Binding the DUF370 domain with a nanobody

This site on a bacterial DUF370 domain-containing protein posed a problem of mixed chemistry. A binder had to cover a tryptophan, a phenylalanine and nearby aliphatic side chains while accommodating the charged and polar groups among them.

Target sequence: MPRLVHVGLRNYIPAERVLSCESAGQAWVQRLVRAARRGETGATVLDLTAGRRTRGVLFLDTGHIALVALSPQTIGSRLTAARR

Starting nanobody: QVQLVESGGGLVQAGGSLRLSCAASGFTSSTIFMAWFRRAPGKEREFVAAIEVSDGSRYYADSVKGRFTISRDHAKNTVSLQMNSLRPEDTAVYYCAAIQLVTGASGTTLVVFYWGQGTRVTVSA

Co-folded model of the target and the binder:
Amino acid sequence: MPRLVHVGLRNYIPAERVLSCESAGQAWVQRLVRAARRGETGATVLDLTAGRRTRGVLFLDTGHIALVALSPQTIGSRLTAARR
Amino acid sequence: QVQLVESGGGLVQAGGSLRLSCAASGFTSSTIFMAWFRRAPGKEREFVAAIEVSDGSRYYADSVKGRFTISRDHAKNTVSLQMNSLRPEDTAVYYCAAIQLVTGASGTTLVVFYWGQGTRVTVSA
């Protein structure tokens, strides 16, 4: 059974799908997300914030860049727990 | 396959300088950022600096602005971090990273992070 990580609201992602998690407050991450939204990268932005402030950015092995309202510290703790 | 090898770490007194280098092999035109991260003992990894490959734009964590400078030599596929005015809180293992766009089997584009092994920097009071 895949171990799921709750990433805010009603969203769950299999832990093994998450390649990395970064803070949305980093300017270079914001630049990358903007480029993805403009079609400049080929990666697909998946907004899971429901309009709330984006705090974390997950890079998935599915080609999605997932925007979440949880901090990267919270997501990181949940990923660590799911991978035990 | 991308391989990253960091060098230049060591022991330095507070107020001193070090220059870290990262030699990259297996680089392709699909690399969009080169970056430095660090991990201090007992802490989570934190961002230090990044350079955007396409236009050379540079990004820094607030804690290092004005003290650290990231640079890239495209011809040699190297990225460097000049660290000046070092403080004991800069003590960490420093990791080089490459952020690439990689095409998966289905034609889907992935954003993939490649990491080096790290180089240790110790700043003594």

Numbering is sequential along each chain and follows no antibody scheme. At the start, binder F33, F47, A50, Y59, I99 and F113 surrounded target W28, while binder R45 and E52 formed salt bridges with target E22 and R31, respectively. Each design applied replacements to the incumbent, the best design so far. All structures and outcomes were computed predictions, untested by experiment.

1. The first design combined F33S/L101D/L110Y/V111L. Binder F33 had rested on target W28, L101 on target T41, L110 on target D61 and T62, and V111 on target F59. Predicted binding was greatly reduced, and the starting design remained the incumbent. No reliable pose emerged. Lost hydrophobic cover and crowding by larger side chains were both plausible causes.

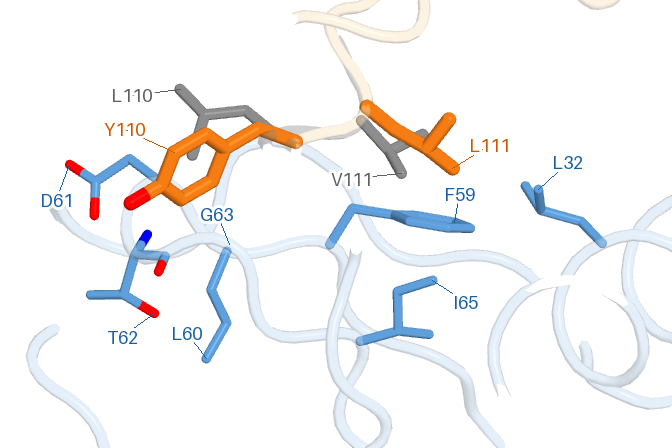
Binder L110Y/V111L laid onto the earlier pose near target F59, D61 and T62, with old side chains gray, new ones orange and target residues blue. Here and below, any dashes link polar atoms that lie close in one sampled model; the text goes by what most predictions agree on, which may be fewer bonds.

2. I32M/T108L altered two marginal contacts: I32 in CDR1 had grazed target L32, and T108 in CDR3 had grazed target T62 and G63. The pair was expected to enhance affinity greatly and became the incumbent. Binder M32 now packed against target L32, and L108 against target T62, which binder L110 relinquished. Longer nonpolar side chains probably closed gaps, though their contributions could not be separated.

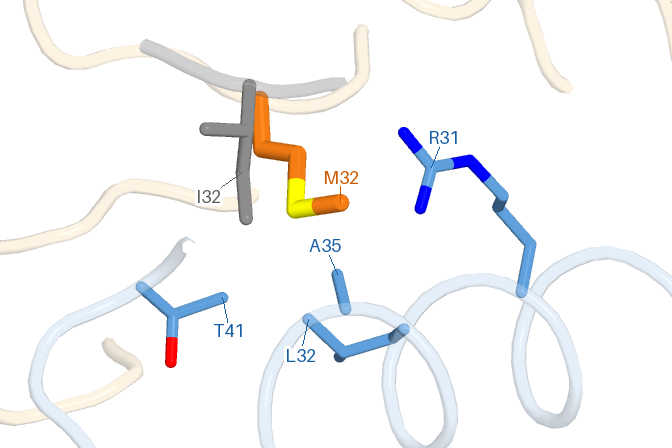
Binder I32M beside target R31, L32, A35 and T41.

3. I99F/V111A enlarged one CDR3 side chain and shortened another. I99 had touched target W28, while V111 lay against target L32, F59 and I65. The design was far inferior by the score and could not be placed confidently. The ring may have crowded the interface, or alanine may have left the hydrophobic patch underfilled.

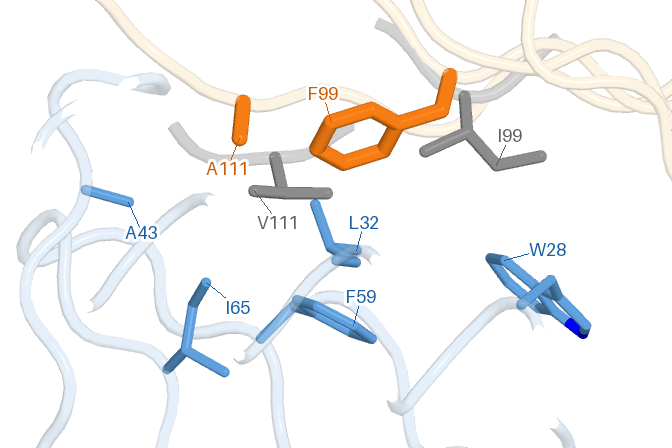
Binder I99F/V111A laid onto the earlier pose, with target W28, L32, F59 and I65.

4. Y59I/L101T replaced the CDR2 tyrosine that covered target A27, W28 and R31, along with the leucine on target T41. These replacements were predicted to diminish binding sharply. The pose was uncertain, but a branched isoleucine would plausibly cover the target's tryptophan and arginine less well than a flat ring, and threonine offered less nonpolar surface than leucine.

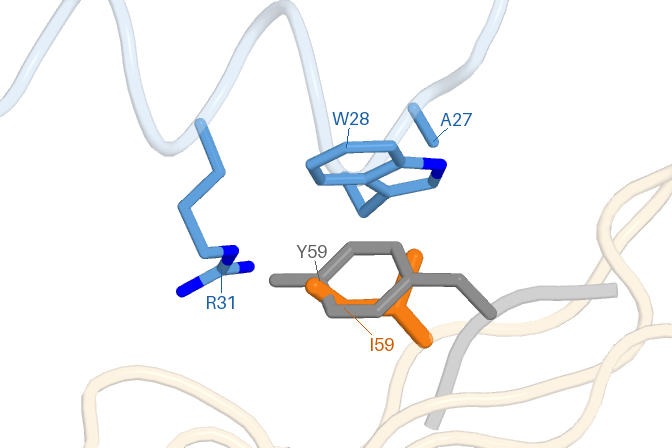
Binder Y59I with target A27, W28 and R31.

5. Y59W/F113N changed the same tyrosine and the CDR3 phenylalanine that spanned target S20, E22, W28 and F59. Predicted binding was severely reduced, with no dependable pose. A small amide was probably a poor substitute for a ring between two target aromatics, although the bulk of the new tryptophan could also have mattered.

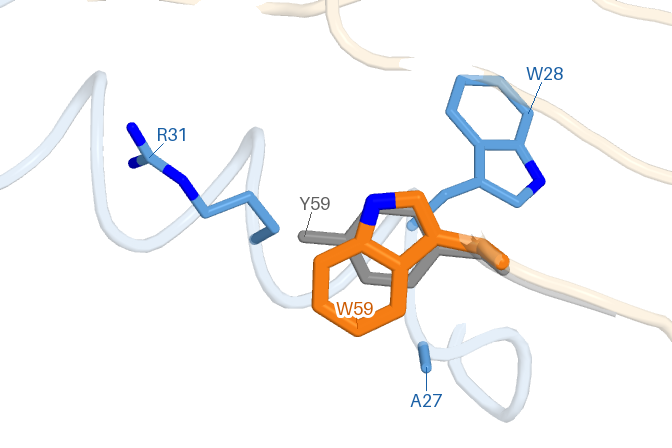
Binder Y59W laid onto the earlier pose beside target A27, W28 and R31.

6. Y59F/G104T removed the hydroxyl from the ring on target A27, W28 and R31, and replaced a CDR3 glycine that had no consistent target contact. The design was superior by the score and became the incumbent. Binder F59 kept the same partners, T104 gained none, and framework F37 left target E22. These contacts did not explain the gain.

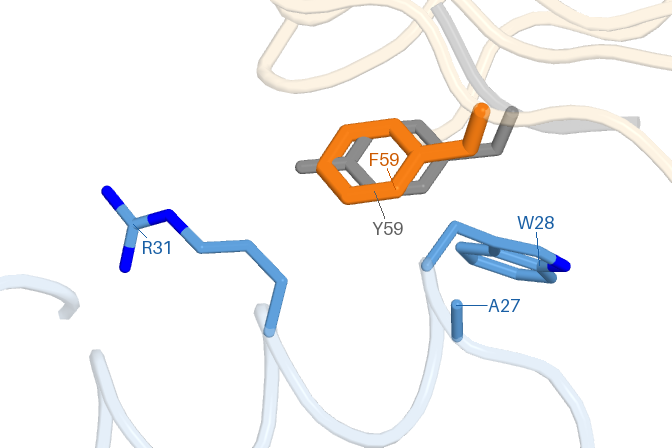
Binder Y59F against target A27, W28 and R31.

7. R58T/F59Y restored that hydroxyl to the ring over target A27, W28 and R31 and replaced the neighboring arginine, which had no lasting hold on the target. Predicted binding was essentially unchanged, so the incumbent stayed. Binder Y59 packed as phenylalanine had, and T58 found no partner. Either ring seemed acceptable, unless the two replacements offset each other.

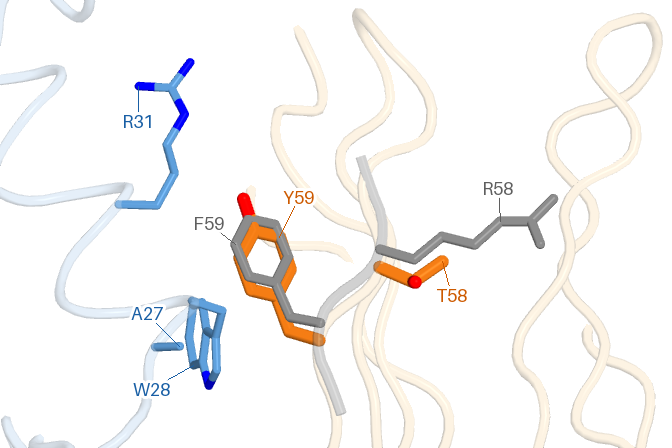
Binder R58T/F59Y near target A27, W28 and R31.

8. F59Y/L108G paired the same ring exchange with removal of the side chain resting on target T62. This combination was expected to reduce affinity. Tyrosine preserved the ring's contacts, whereas G108 made no persistent contact. Given design 7, lost leucine packing or a more flexible loop seemed the likelier cause.

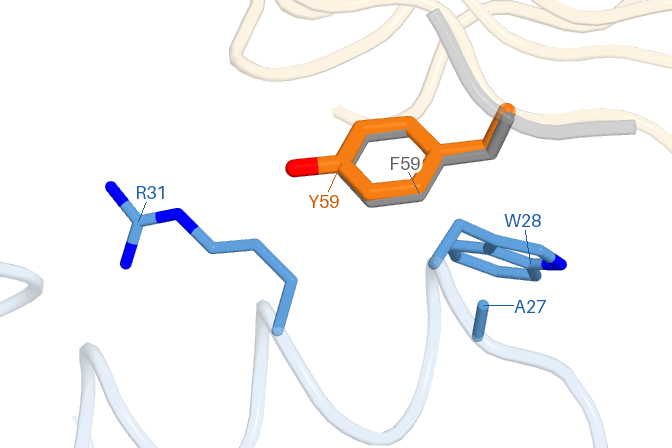
Binder F59Y alongside target A27, W28 and R31.

9. In F59W/I99T, both original binder residues had touched target W28, and the phenylalanine also met target A27 and R31. Predicted binding was much reduced, and no trustworthy pose was obtained. Tryptophan may have been too large, or threonine too polar beside the target's indole ring.

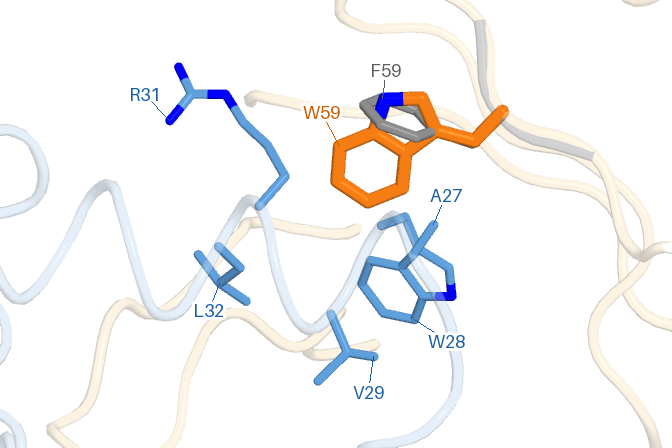
Binder F59W laid onto the earlier pose, with target A27, W28, R31 and L32.

10. F33H/L108H/T109N/L110N introduced polar side chains into CDR1 and CDR3. F33 had contacted target W28, R31 and L32; L108, target T62; T109, target G42; and L110, target L19 and D61. The set was predicted to diminish binding heavily and yielded no settled pose. Burying so many polar groups without partners would probably be costly, but no single replacement could be blamed.

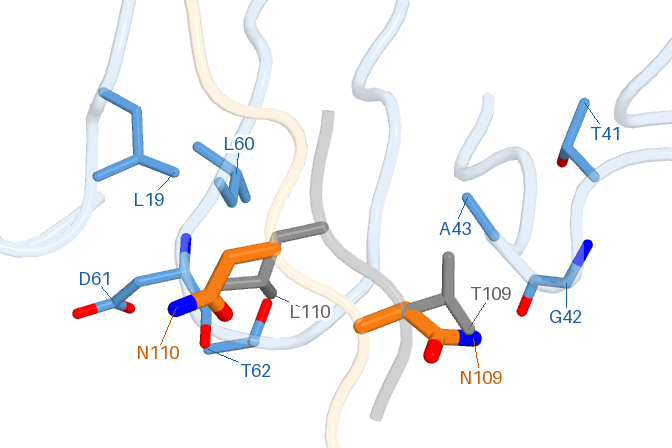
Binder T109N/L110N laid onto the earlier pose near target L19, G42 and D61.

11. M32W/L101N exchanged the methionine on target L32 and the leucine on target T41. By the score, this design was far inferior, and its placement was unresolved. A rigid indole may not have fitted where methionine could bend. As in designs 1 and 4, a polar residue at binder position 101 accompanied a large loss, though never as the sole change.

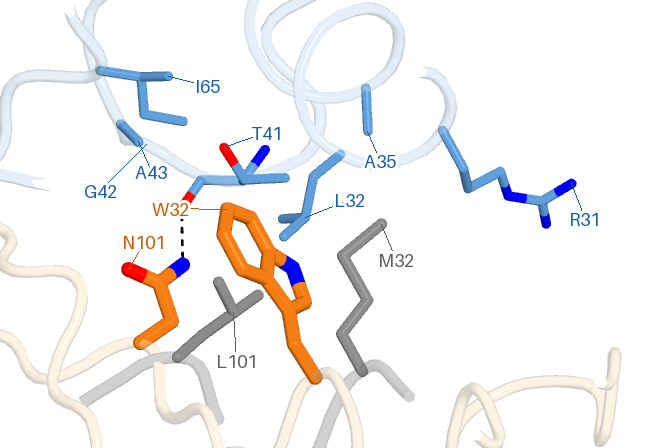
Binder M32W/L101N with target L32, A35 and T41.

12. T109A/F113I trimmed the threonine on target G42 and replaced the ring touching target S20, E22, W28 and F59. Predicted binding was reduced. In a shifted pose, the A109 backbone hydrogen-bonded to target T44, and I113 met target L19 and F59. Binder M32 gained target R31 and A35, and binder E44 reached target G76, but binder F33, F47 and A50 lost target R31, Q26 and W28, respectively. The new contacts may not have repaid the loss of the broad ring.

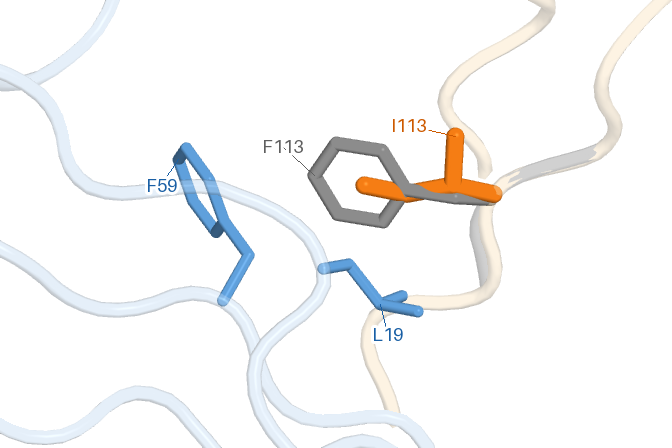
Binder F113I beside target L19 and F59, with the old binder laid onto the new pose.

13. L110M/V111L kept both positions hydrophobic. L110 had lain against target L19 and D61, and V111 against target F59 and I65. The replacements were expected to reduce affinity greatly, and no reliable pose was found. Shape therefore seemed to matter in this stretch of CDR3, beyond hydrophobicity alone.

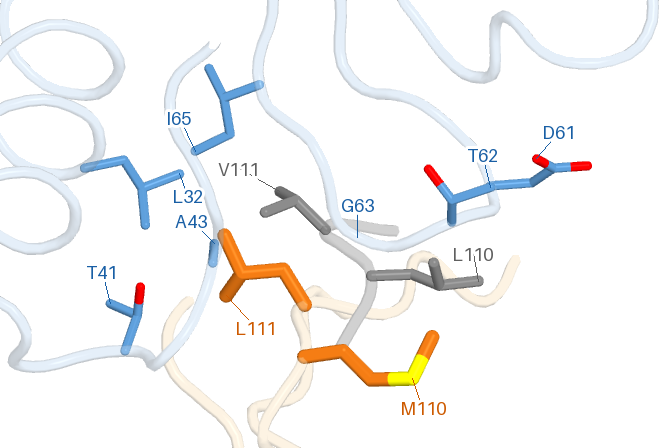
Binder L110M/V111L near target L32, D61, T62 and I65.

14. L110K/V111Y put a charge at the position facing target L19 and D61, and a ring at the one facing target F59 and I65. Predicted binding was sharply reduced. The pose moved: K110 met target G63, while Y111 packed against target L32 and I65 and hydrogen-bonded to the backbone of that leucine. Binder E44 bonded to target T80 and binder D55 paired with target R31, but some packing on target W28, T62 and E22 disappeared. The larger side chains probably forced a poorer overall fit.

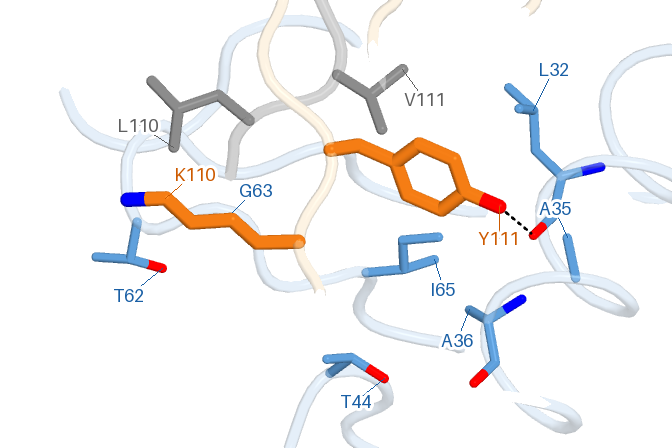
Binder L110K/V111Y with target L32, G63 and I65.

15. E52D/F59Y shortened the glutamate that both packed against target R31 and formed a salt bridge with it, and changed the ring over target A27, W28 and R31. The design was inferior by the score. D52 retained the salt bridge, but neither new residue packed against the arginine, although binder V111 gained target L32. Glutamate's extra methylene probably supplied useful reach and contact.

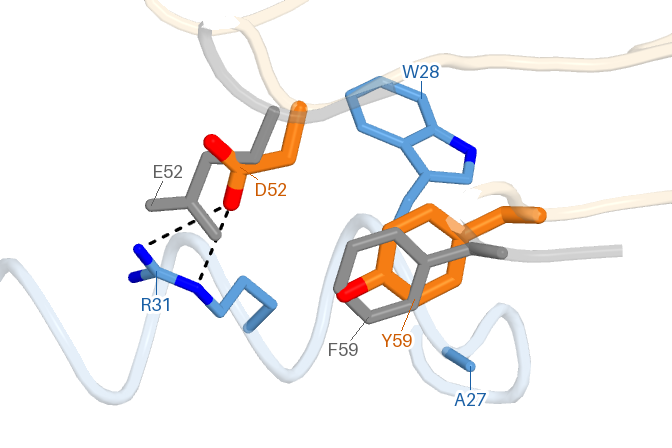
Binder E52D/F59Y beside target A27, W28 and R31.

16. F59Y/Q100S/L108G/V112R combined the replacements of design 8 with two more in CDR3. Binder F59 had covered target A27, W28 and R31, and L108 target T62; Q100 had no stable contact, and V112 only brushed target L19. The set was predicted to boost binding and became the incumbent. The pose shifted, and binder Y59 added a hydrogen bond to target R31. The gains at binder M32 and E44 and losses at F33, F47 and A50 matched design 12. S100 had no regular partner, G108 skimmed target E40, T41 and T44, and R112 scarcely reached target D61. The contrast with design 8 implicated Q100S, V112R or both, perhaps acting through loop shape.

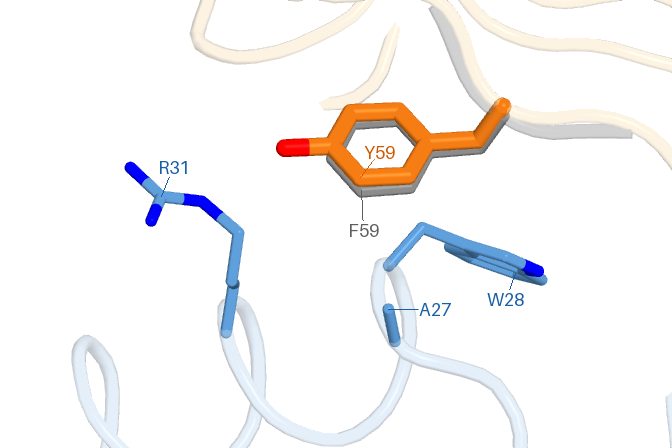
Binder F59Y with target A27, W28 and R31, the old binder laid onto the new pose.

17. I99A/L101I/G107E/T109Y lay entirely in CDR3. I99 had packed against target L32, L101 had grazed target L32 and A35, and G107 had brushed target G39 to T41. T109 had rested on target A36, its backbone bonded to target T44. Predicted binding was greatly reduced. Y109 packed against and hydrogen-bonded to target A35 and R38, but A99 and E107 made only glancing contacts and I101 no steady one. Binder F33 and F37 gained packing, while binder E44 lost target G76 and T80. Those losses and the weaker cover of target L32 plausibly outweighed the additions.

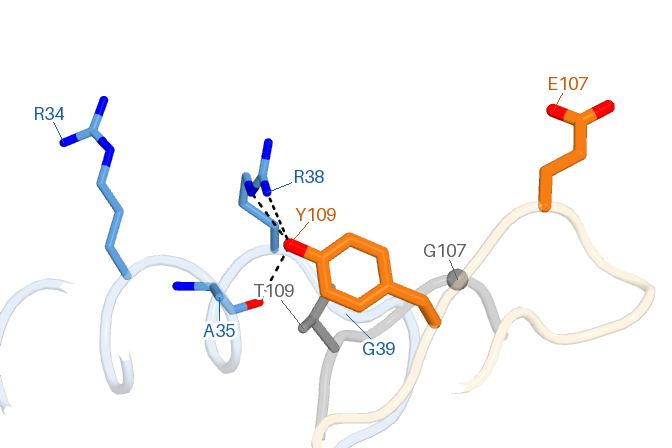
Binder G107E/T109Y near target A35, R38 and G39, with the old binder laid onto the new pose.

18. F33L/T109Q replaced the ring on target W28 and L32 and the threonine engaging target A36 and T44. The pair was expected to reduce affinity severely. Q109 preserved the threonine's contacts, but L33 reached only target L32. Binder F47 also lost its backbone hydrogen bond to target E22, and V111 its contact with target L32. Uncovering target W28 was the likeliest explanation, although F33L was not tested alone.

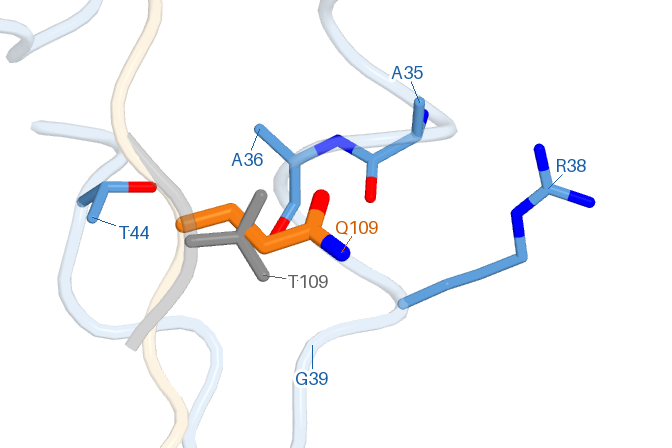
Binder T109Q beside target A35, A36, R38 and T44.

Design 16 was the best overall, with a confidently modelled interface and predicted binding greatly improved over the start. Its net replacements were I32M/Q100S/G104T/T108G/V112R.

Final nanobody: QVQLVESGGGLVQAGGSLRLSCAASGFTSSTMFMAWFRRAPGKEREFVAAIEVSDGSRYYADSVKGRFTISRDHAKNTVSLQMNSLRPEDTAVYYCAAISLVTTASGGTLVRFYWGQGTRVTVSA

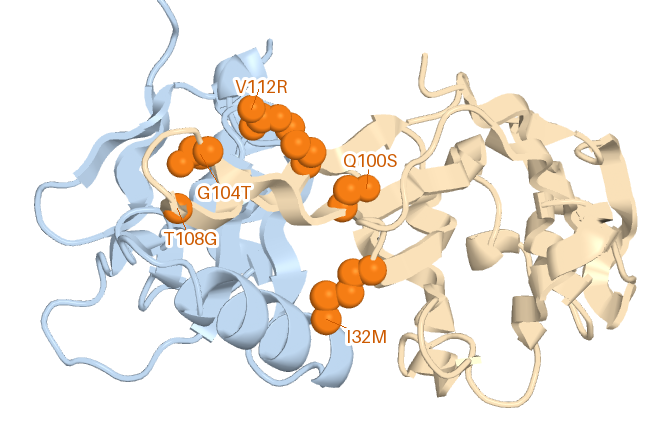
The final complex, with the target pale blue, the binder pale orange and side chains that differ from the start shown as orange spheres.

The predictions favored aromatic cover for target W28, supplied in the final pose by binder F33, F37, F47 and Y59, with phenylalanine also acceptable at the last position. Target R31 was best served by that ring and a glutamate at binder position 52. Binder M32, I99 and V111 provided nonaromatic hydrophobic packing around target L32, and F113 covered target L19 and F59. Along CDR3, L110 lay against target T44, G63 and H64, while the backbones of T109 and V111 bonded to target T44 and G63. Framework E44 added hydrogen bonds to target T80 and a salt bridge with target R83, though it was never varied.

Because every design changed several residues, the cautions apply to combinations. The predictions disfavored those that removed phenylalanine from binder position 33 or 113, put tryptophan at 32 or 59, shortened E52, or replaced I99, L101, T109, L110 or V111, even conservatively. They favored keeping that core, with a flexible methionine at binder position 32, and varying the more lightly engaged CDR3 positions 100, 104, 108 and 112.